# Shaping a minibinder for a CENP-V/GFA domain protein

Our target is a CENP-V/GFA domain-containing protein from Alphaproteobacteria. The site we are looking at spans several strands, their neighboring loops and a short helical stretch.

Here is the target: MTEMRIRQGGCACGQLTFTARGEPKRVGLCHCMTCRKISGSPFSAFVIFAADQVTISGEFRGWSATPAVEDCFCPVCGSQVFDRDCDSEIEIRLGAFDEPNLFTPTYEAWAKRREHWLRTPDLESFAENRSAES

And here is our 72-residue starting minibinder: QTIRVYTAAGDAPAEDLSPEQRAEVRENLRYNIRYTKRLIREAGEDSDRPYYEARLANIRELAERLGIDPDV

A model of the two together, with the target as the first chain:
Amino acid sequence: MTEMRIRQGGCACGQLTFTARGEPKRVGLCHCMTCRKISGSPFSAFVIFAADQVTISGEFRGWSATPAVEDCFCPVCGSQVFDRDCDSEIEIRLGAFDEPNLFTPTYEAWAKRREHWLRTPDLESFAENRSAES
Amino acid sequence: QTIRVYTAAGDAPAEDLSPEQRAEVRENLRYNIRYTKRLIREAGEDSDRPYYEARLANIRELAERLGIDPDV
Repeated sequence: MTEMRIRQGGCACGQLTFTARGEPKRVGLCHCMTCRKISGSPFSAFVIFAADQVTISGEFRGWSATPAVEDCFCPVCGSQVFDRDCDSEIEIRLGAFDEPNLFTPTYEAWAKRREHWLRTPDLESFAENRSAES
Repeated sequence: QTIRVYTAAGDAPAEDLSPEQRAEVRENLRYNIRYTKRLIREAGEDSDRPYYEARLANIRELAERLGIDPDV
């Protein structure tokens, strides 16, 4: 039958762990100010899965700029690992995966905040939030 | 210092896991341990090796605190 790809990762210190089964729904970048402040990087790269594709265990705490999204991090080492919301999706920070080169972004949100030196060719670019158009 | 678990059913405290949730957590831990062991072996004398060894120890401590044997 079809192969199920399993990828894993976690926080820098290892006590907050995850596995992700199968392929993500989407992979993107975000340049918004919240992503910059939370990550300490001029952008965040993220991988979105359905909630039932991901298993997470360990100690983590959350922070919410809005009630819709909780940014979850390891309280021991500070690593931001995943975000969760009410829509049955889990957003995993690309950098939290143990292996590089597993995923390729296809779009970027909040491109109006992108650093001038950062080139993102071939990405679908949204000036602000990603939107579905009918 | 509360361990939390996220599975297909959502958040759960470690002491309230169903047998299926425990199996899901065991699989998560098994993958992380085995991959970290591989990174240790592949690192050889690289400066990253102690980092992976410490990481493995932390994952094993998590498994112990959960009462889950990832080697089965």

Every structure and binding effect we discuss is computed, not measured. Each mutant is compared with the parent sequence, meaning the best design so far. Mutations are always in the binder, and the partners they touch belong to the target.

## N28→H

We begin in the binder's first helix. N28 lies against target T17, F18, T19 and T55, and hydrogen-bonds to T17, S57 and the T19 backbone.

The mutant is predicted to bind less strongly than the parent sequence, which we keep. It cannot be placed reliably on the target, so we have no contacts to explain why.

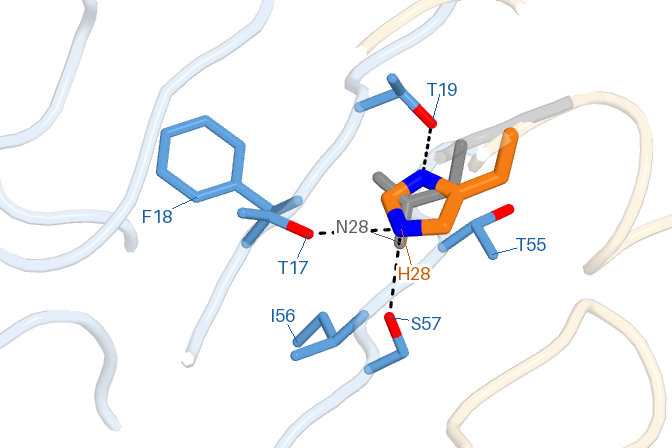
N28→H, with the old side chain gray, the new one orange, and target residues including T17, T19 and S57 blue. Only one of the repeated predictions is pictured each time, with dashes for its possible hydrogen bonds; a bond that most other predictions lack is treated as absent in the text.

## N32→Y, Y35→L, R55→W and R65→Y

In the first helix, N32 hydrogen-bonds to the target's F18 backbone, and Y35 rests on D98 and E99. In the second, R55 and R65 form salt bridges with D98 and E59, respectively.

For predicted binding, this set is a large step backward, and no dependable pose emerges. Removing both arginines plausibly hurts, but we cannot separate the four mutations.

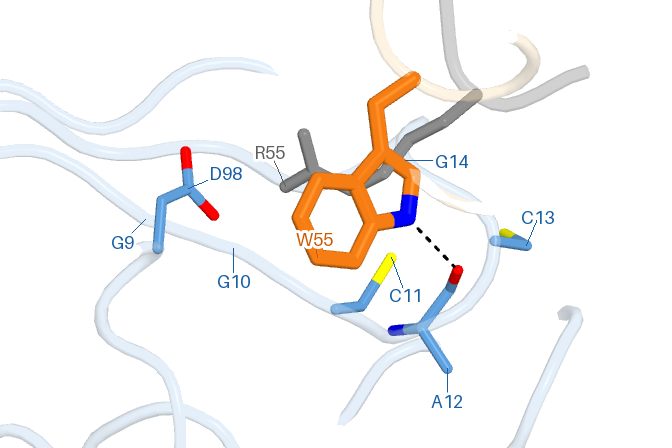
R55→W beside target C11, A12, G14 and D98.

## Y6→I

On the binder's strand, Y6 makes a backbone hydrogen bond with target I56 and leans against A51, I56 and I90.

With Y6→I applied, binding is expected to be greatly enhanced, and this becomes our parent sequence. Isoleucine keeps both interactions with I56 but trades A51 and I90 for F60, F82 and R84. A compact, branched side chain probably suits that largely hydrophobic patch, and isoleucine also favors strands.

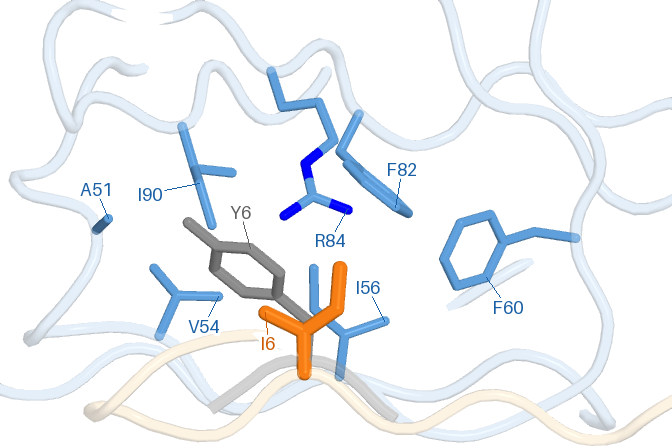
Y6→I among target A51, I56, F60, F82, R84 and I90.

## E24→D, N28→E, Y35→E and R55→A

E24, in the first helix, pairs with target R21 and hydrogen-bonds to T55. N28 bonds to T17, T19 and S57, while Y35 and R55 both meet D98.

Here the model expects binding to fall sharply, and the pose is uncertain. Adding negative charge and removing positive charge near the target's acidic D98 and E99 may contribute.

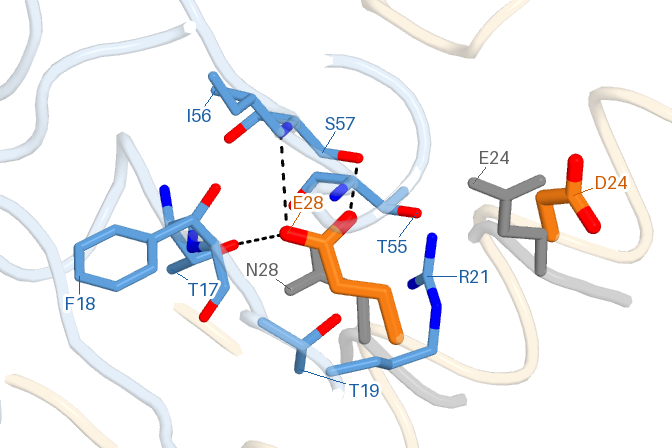
N28→E and E24→D near target T17, T19, R21 and T55.

## T2→S, D11→P, N28→D and I59→L

T2 grazes target G58 and E59, and D11, in a loop, forms a salt bridge with R84. N28 holds its hydrogen-bond network, and I59, in the second helix, covers G14 and T17.

This mutant is computed to bind far less strongly than the parent sequence. Proline gives up the salt bridge, aspartate retains only contact with T55, and leucine leaves G14. New hydrogen bonds elsewhere along the first helix apparently fail to compensate.

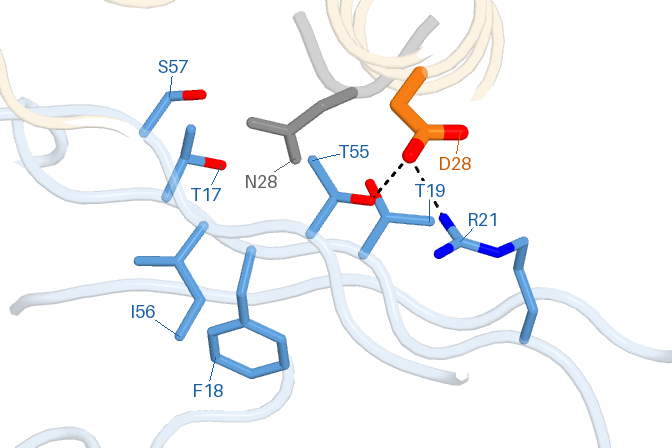
N28→D facing target T17, T19, T55 and S57.

## Q1→L, E24→D, R65→V and L66→V

Q1 makes a backbone hydrogen bond to target E59, which also pairs with binder R65. E24 engages R21 and T55, and L66 just brushes S57.

In modelled binding, this is a major setback. Without a trustworthy pose, we can only suspect that shortening E24 and removing R65 disrupt their salt bridges.

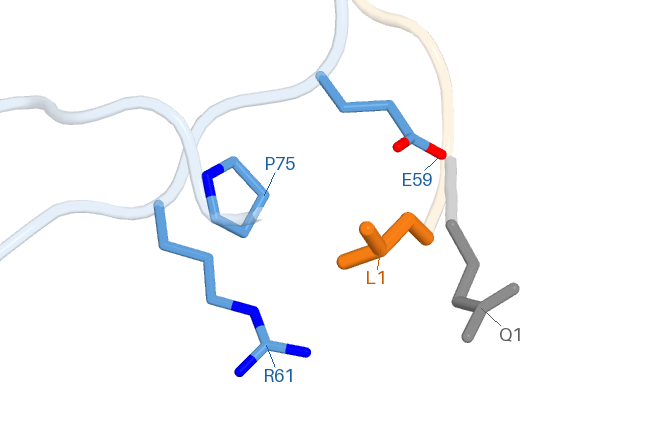
Q1→L with target E59, R61 and P75.

## L29→V

L29 sits in the first helix, only lightly touching target T17 and S57.

With valine here, predicted binding is reduced. Those light contacts persist, but neighboring binder N28 shifts a hydrogen bond from target T17 to T19. That disturbance, or valine's weaker preference for helices, may be responsible.

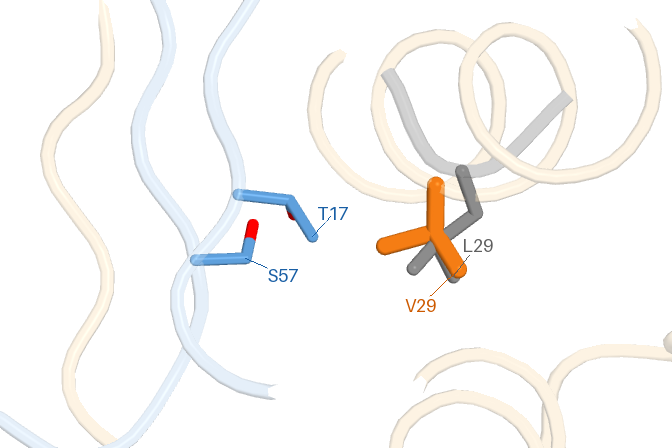
L29→V next to target T17 and S57.

## R4→Y, A8→V, N28→Q and Y31→E

On the strand, R4 pairs backbone to backbone with target G58 and rests on F60, near the like-charged R84. A8 touches D52, N28 bonds to T17, T19 and S57, and Y31 covers the target's I6, Q8 and T19.

The model expects a steep fall in binding and finds no convincing placement. Lengthening N28 or losing the Y31 ring could each matter.

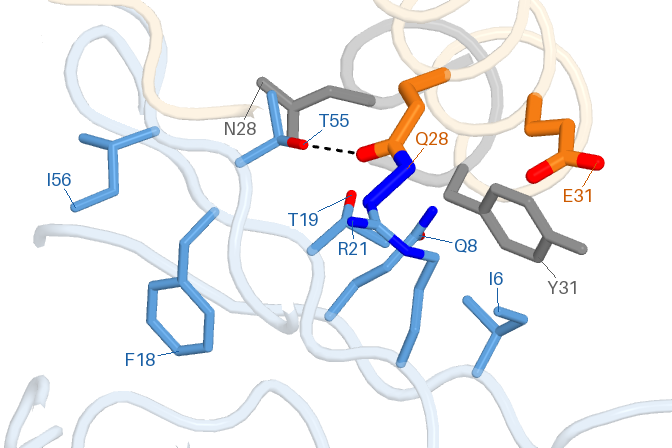
N28→Q and Y31→E near target I6, Q8, T19 and T55.

## N28→H in the Y6→I background

We return to histidine at position 28, where asparagine still bonds to target T17, S57 and the T19 backbone.

The mutant is predicted to bind much less strongly than the parent sequence. Histidine does hydrogen-bond to T17, T19 and S57, but the bond to the T19 backbone disappears, and binder N32 loses its packing against Q8 and T17. The ring may be too bulky to reproduce asparagine's geometry.

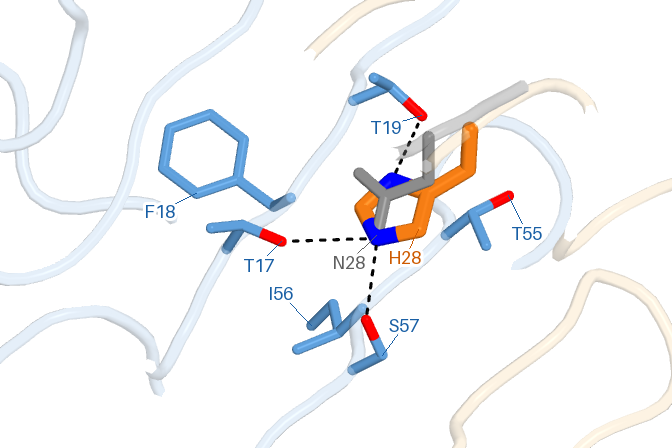
N28→H among target T17, F18, T19, T55 and S57.

## Q1→R

At the binder's tip, Q1 reaches target E59 through a backbone hydrogen bond.

For predicted binding, Q1→R is neither a gain nor a loss, so the parent sequence stays. Arginine keeps that bond and adds no salt bridge, suggesting the side chain matters little.

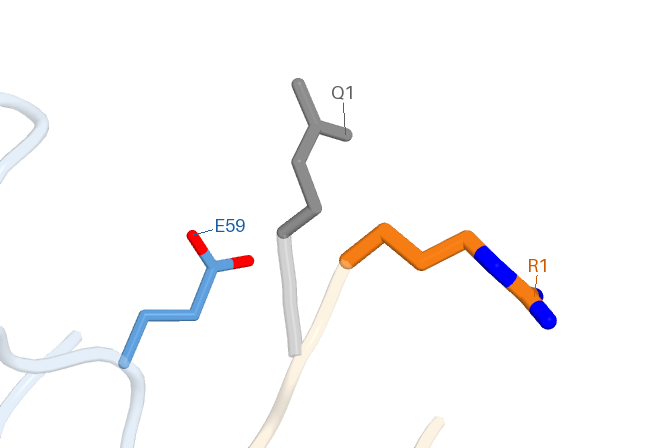
Q1→R beside target E59.

## D11→V, E24→M, Y31→F and L66→I

D11 and E24 form salt bridges with target R84 and R21, respectively. Y31 lies across the target's I6, Q8 and T19, and L66 skims S57.

With these mutations, binding is expected to be greatly reduced. Both salt bridges vanish, as does the hydrogen bond from position 24 to T55. Phenylalanine lets go of Q8, and isoleucine makes no lasting contact. The lost charge pairs seem the likeliest cause.

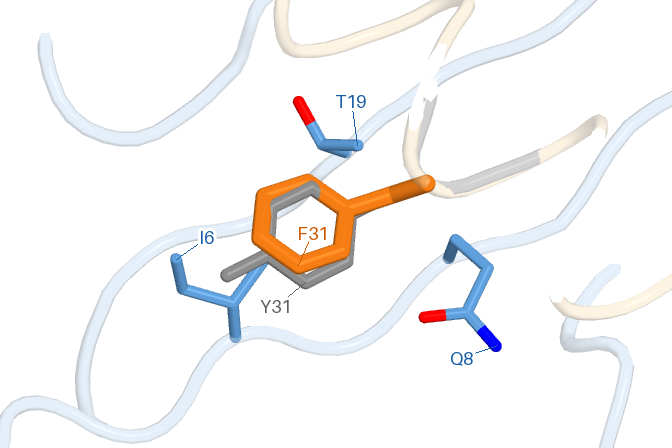
Y31→F against target I6, Q8 and T19.

## E24→L

Now E24 changes alone. Recall that its partners are target R21 and T55.

The model expects binding to drop substantially. Leucine scarcely reaches either partner, and binder N28 loses its bond to the T19 backbone. Binder E27 picks up a salt bridge with R21, apparently to little avail, so E24 may also help position the helix.

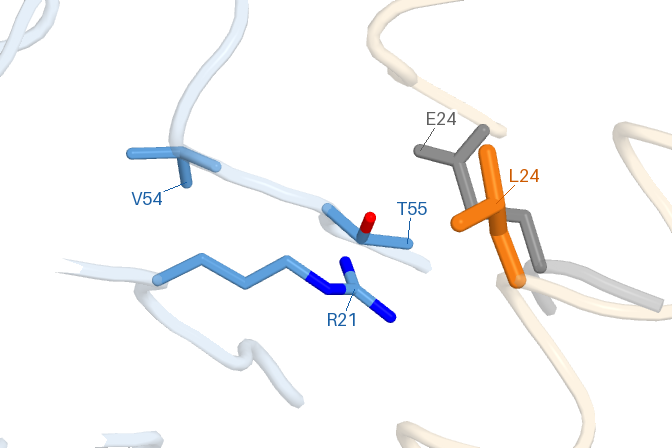
E24→L near target R21, V54 and T55.

## T2→R, I6→Y, Y35→N and N58→R

T2 lightly meets target G58 and E59, and binder I6 nestles against I56, F60, F82 and R84. Y35 contacts Q8, D98 and E99, while N58 bonds to the C13 backbone.

This mutant is computed to bind far more weakly than the parent sequence. Asparagine 35 hydrogen-bonds to D98, and arginine 58 exchanges the C13 bond for packing. Tyrosine 6 returns to A51 and I90, undoing our earlier gain, which probably explains much of the loss.

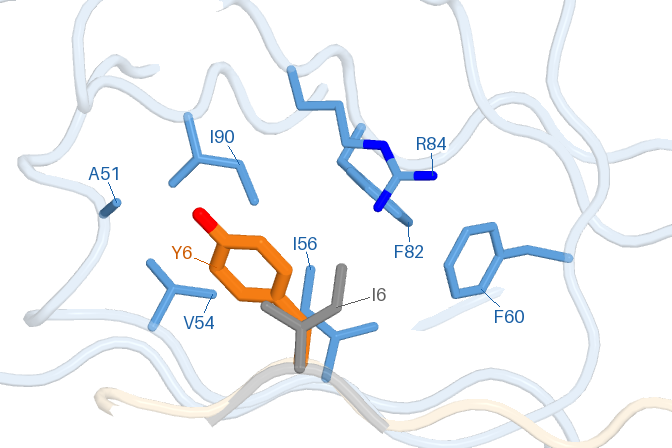
I6→Y among target A51, I56, F60, F82 and I90.

## Q1→G, I3→V, Y35→N and K37→Q

Q1 bonds to target E59, I3 rests on G58, and Y35 lies against Q8, D98 and E99. K37 has no persistent partner on the target.

In predicted binding, this set is an improvement, and it becomes the parent sequence. Glycine only grazes E59, valine keeps G58, and glutamine stays off the interface. Asparagine hydrogen-bonds to Q8 and D98, which plausibly suits this polar patch, though we cannot credit any one mutation.

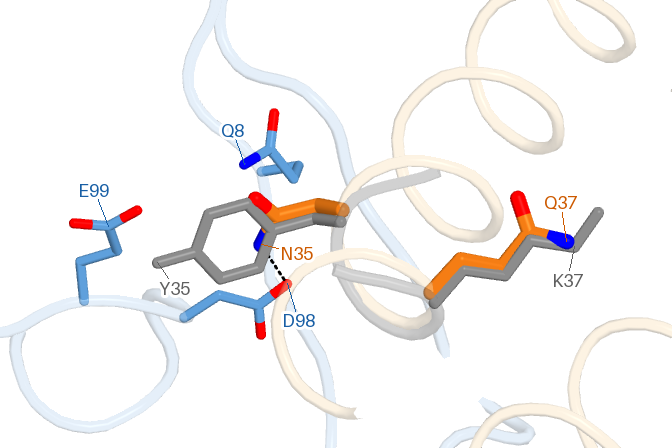
Y35→N and K37→Q with target Q8, D98 and E99.

## N28→H in the updated parent sequence

Here too, N28 hydrogen-bonds to target T17, S57 and the T19 backbone.

With histidine in place, modelled binding is reduced. The ring bonds to all three residues but again misses the T19 backbone, supporting the idea that this particular bond matters.

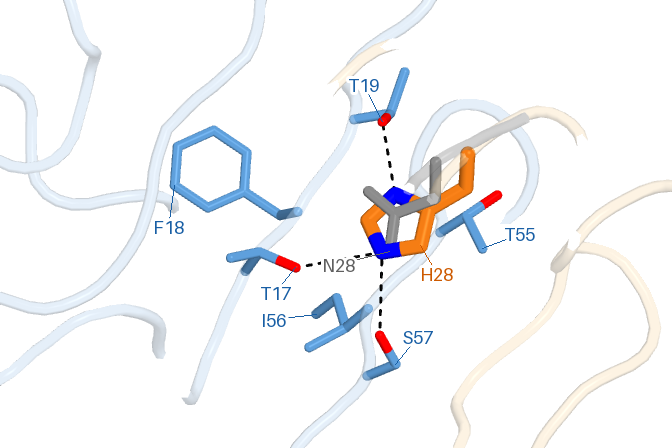
N28→H beside target T17, T19, T55 and S57.

## V3→I, N28→M, N32→R and R55→A

V3 touches target G58. N28, N32 and R55 hydrogen-bond to the backbones of T19, F18 and A12, respectively, and R55 also pairs with D98.

The model expects binding to fall a long way, so the parent sequence stands. Isoleucine keeps G58, methionine packs broadly without hydrogen bonds, and alanine hardly reaches the target. Arginine 32 takes over the D98 salt bridge and finds new hydrogen bonds, but these probably cannot replace the original backbone anchors.

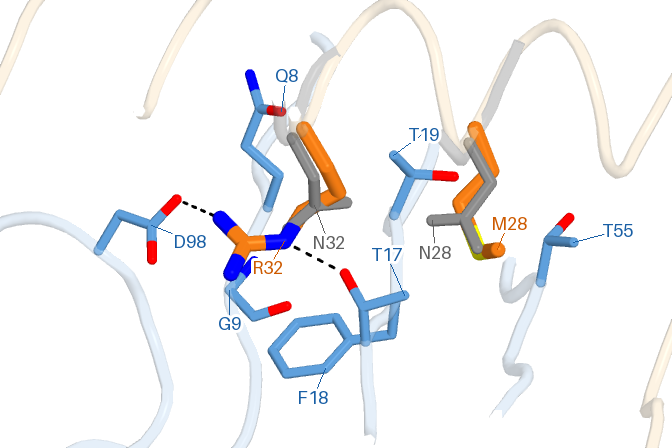
N28→M and N32→R near target Q8, G9, T17, T19 and D98.

## What this target wants from a binder

The best design overall carries Q1→G, I3→V, Y6→I, Y35→N and K37→Q, and is predicted to bind far better than our starting point.

Its sequence is: GTVRVITAAGDAPAEDLSPEQRAEVRENLRYNIRNTQRLIREAGEDSDRPYYEARLANIRELAERLGIDPDV

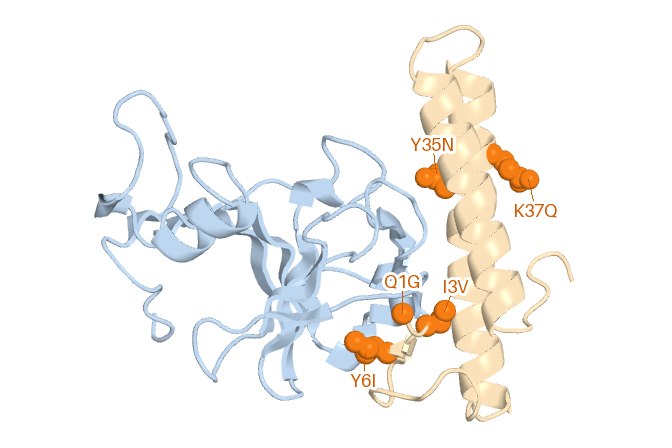
The whole final complex, with the target pale blue, the binder pale orange, and side chains that differ from the start as orange spheres.

So what do the predictions favor? They favor a binder strand paired with the backbones of target I56 and G58, with isoleucine at position 6 reaching F60 and F82. On the first helix, they favor glutamate at 24 for target R21 and T55, and asparagine at 28 for T17, S57 and the T19 backbone.

With less certainty, because these positions change only in groups, they favor binder asparagines at 32, 35 and 58, an aromatic residue at 31, and salt bridges from binder D11, R55 and R65. Position 1 appears tolerant.

They argue against tyrosine at 6, a hydrophobic residue at 24, valine at 29, and replacing asparagine 28. On this target, a side chain that reaches the same residues is not necessarily a substitute for one that makes the same hydrogen bonds.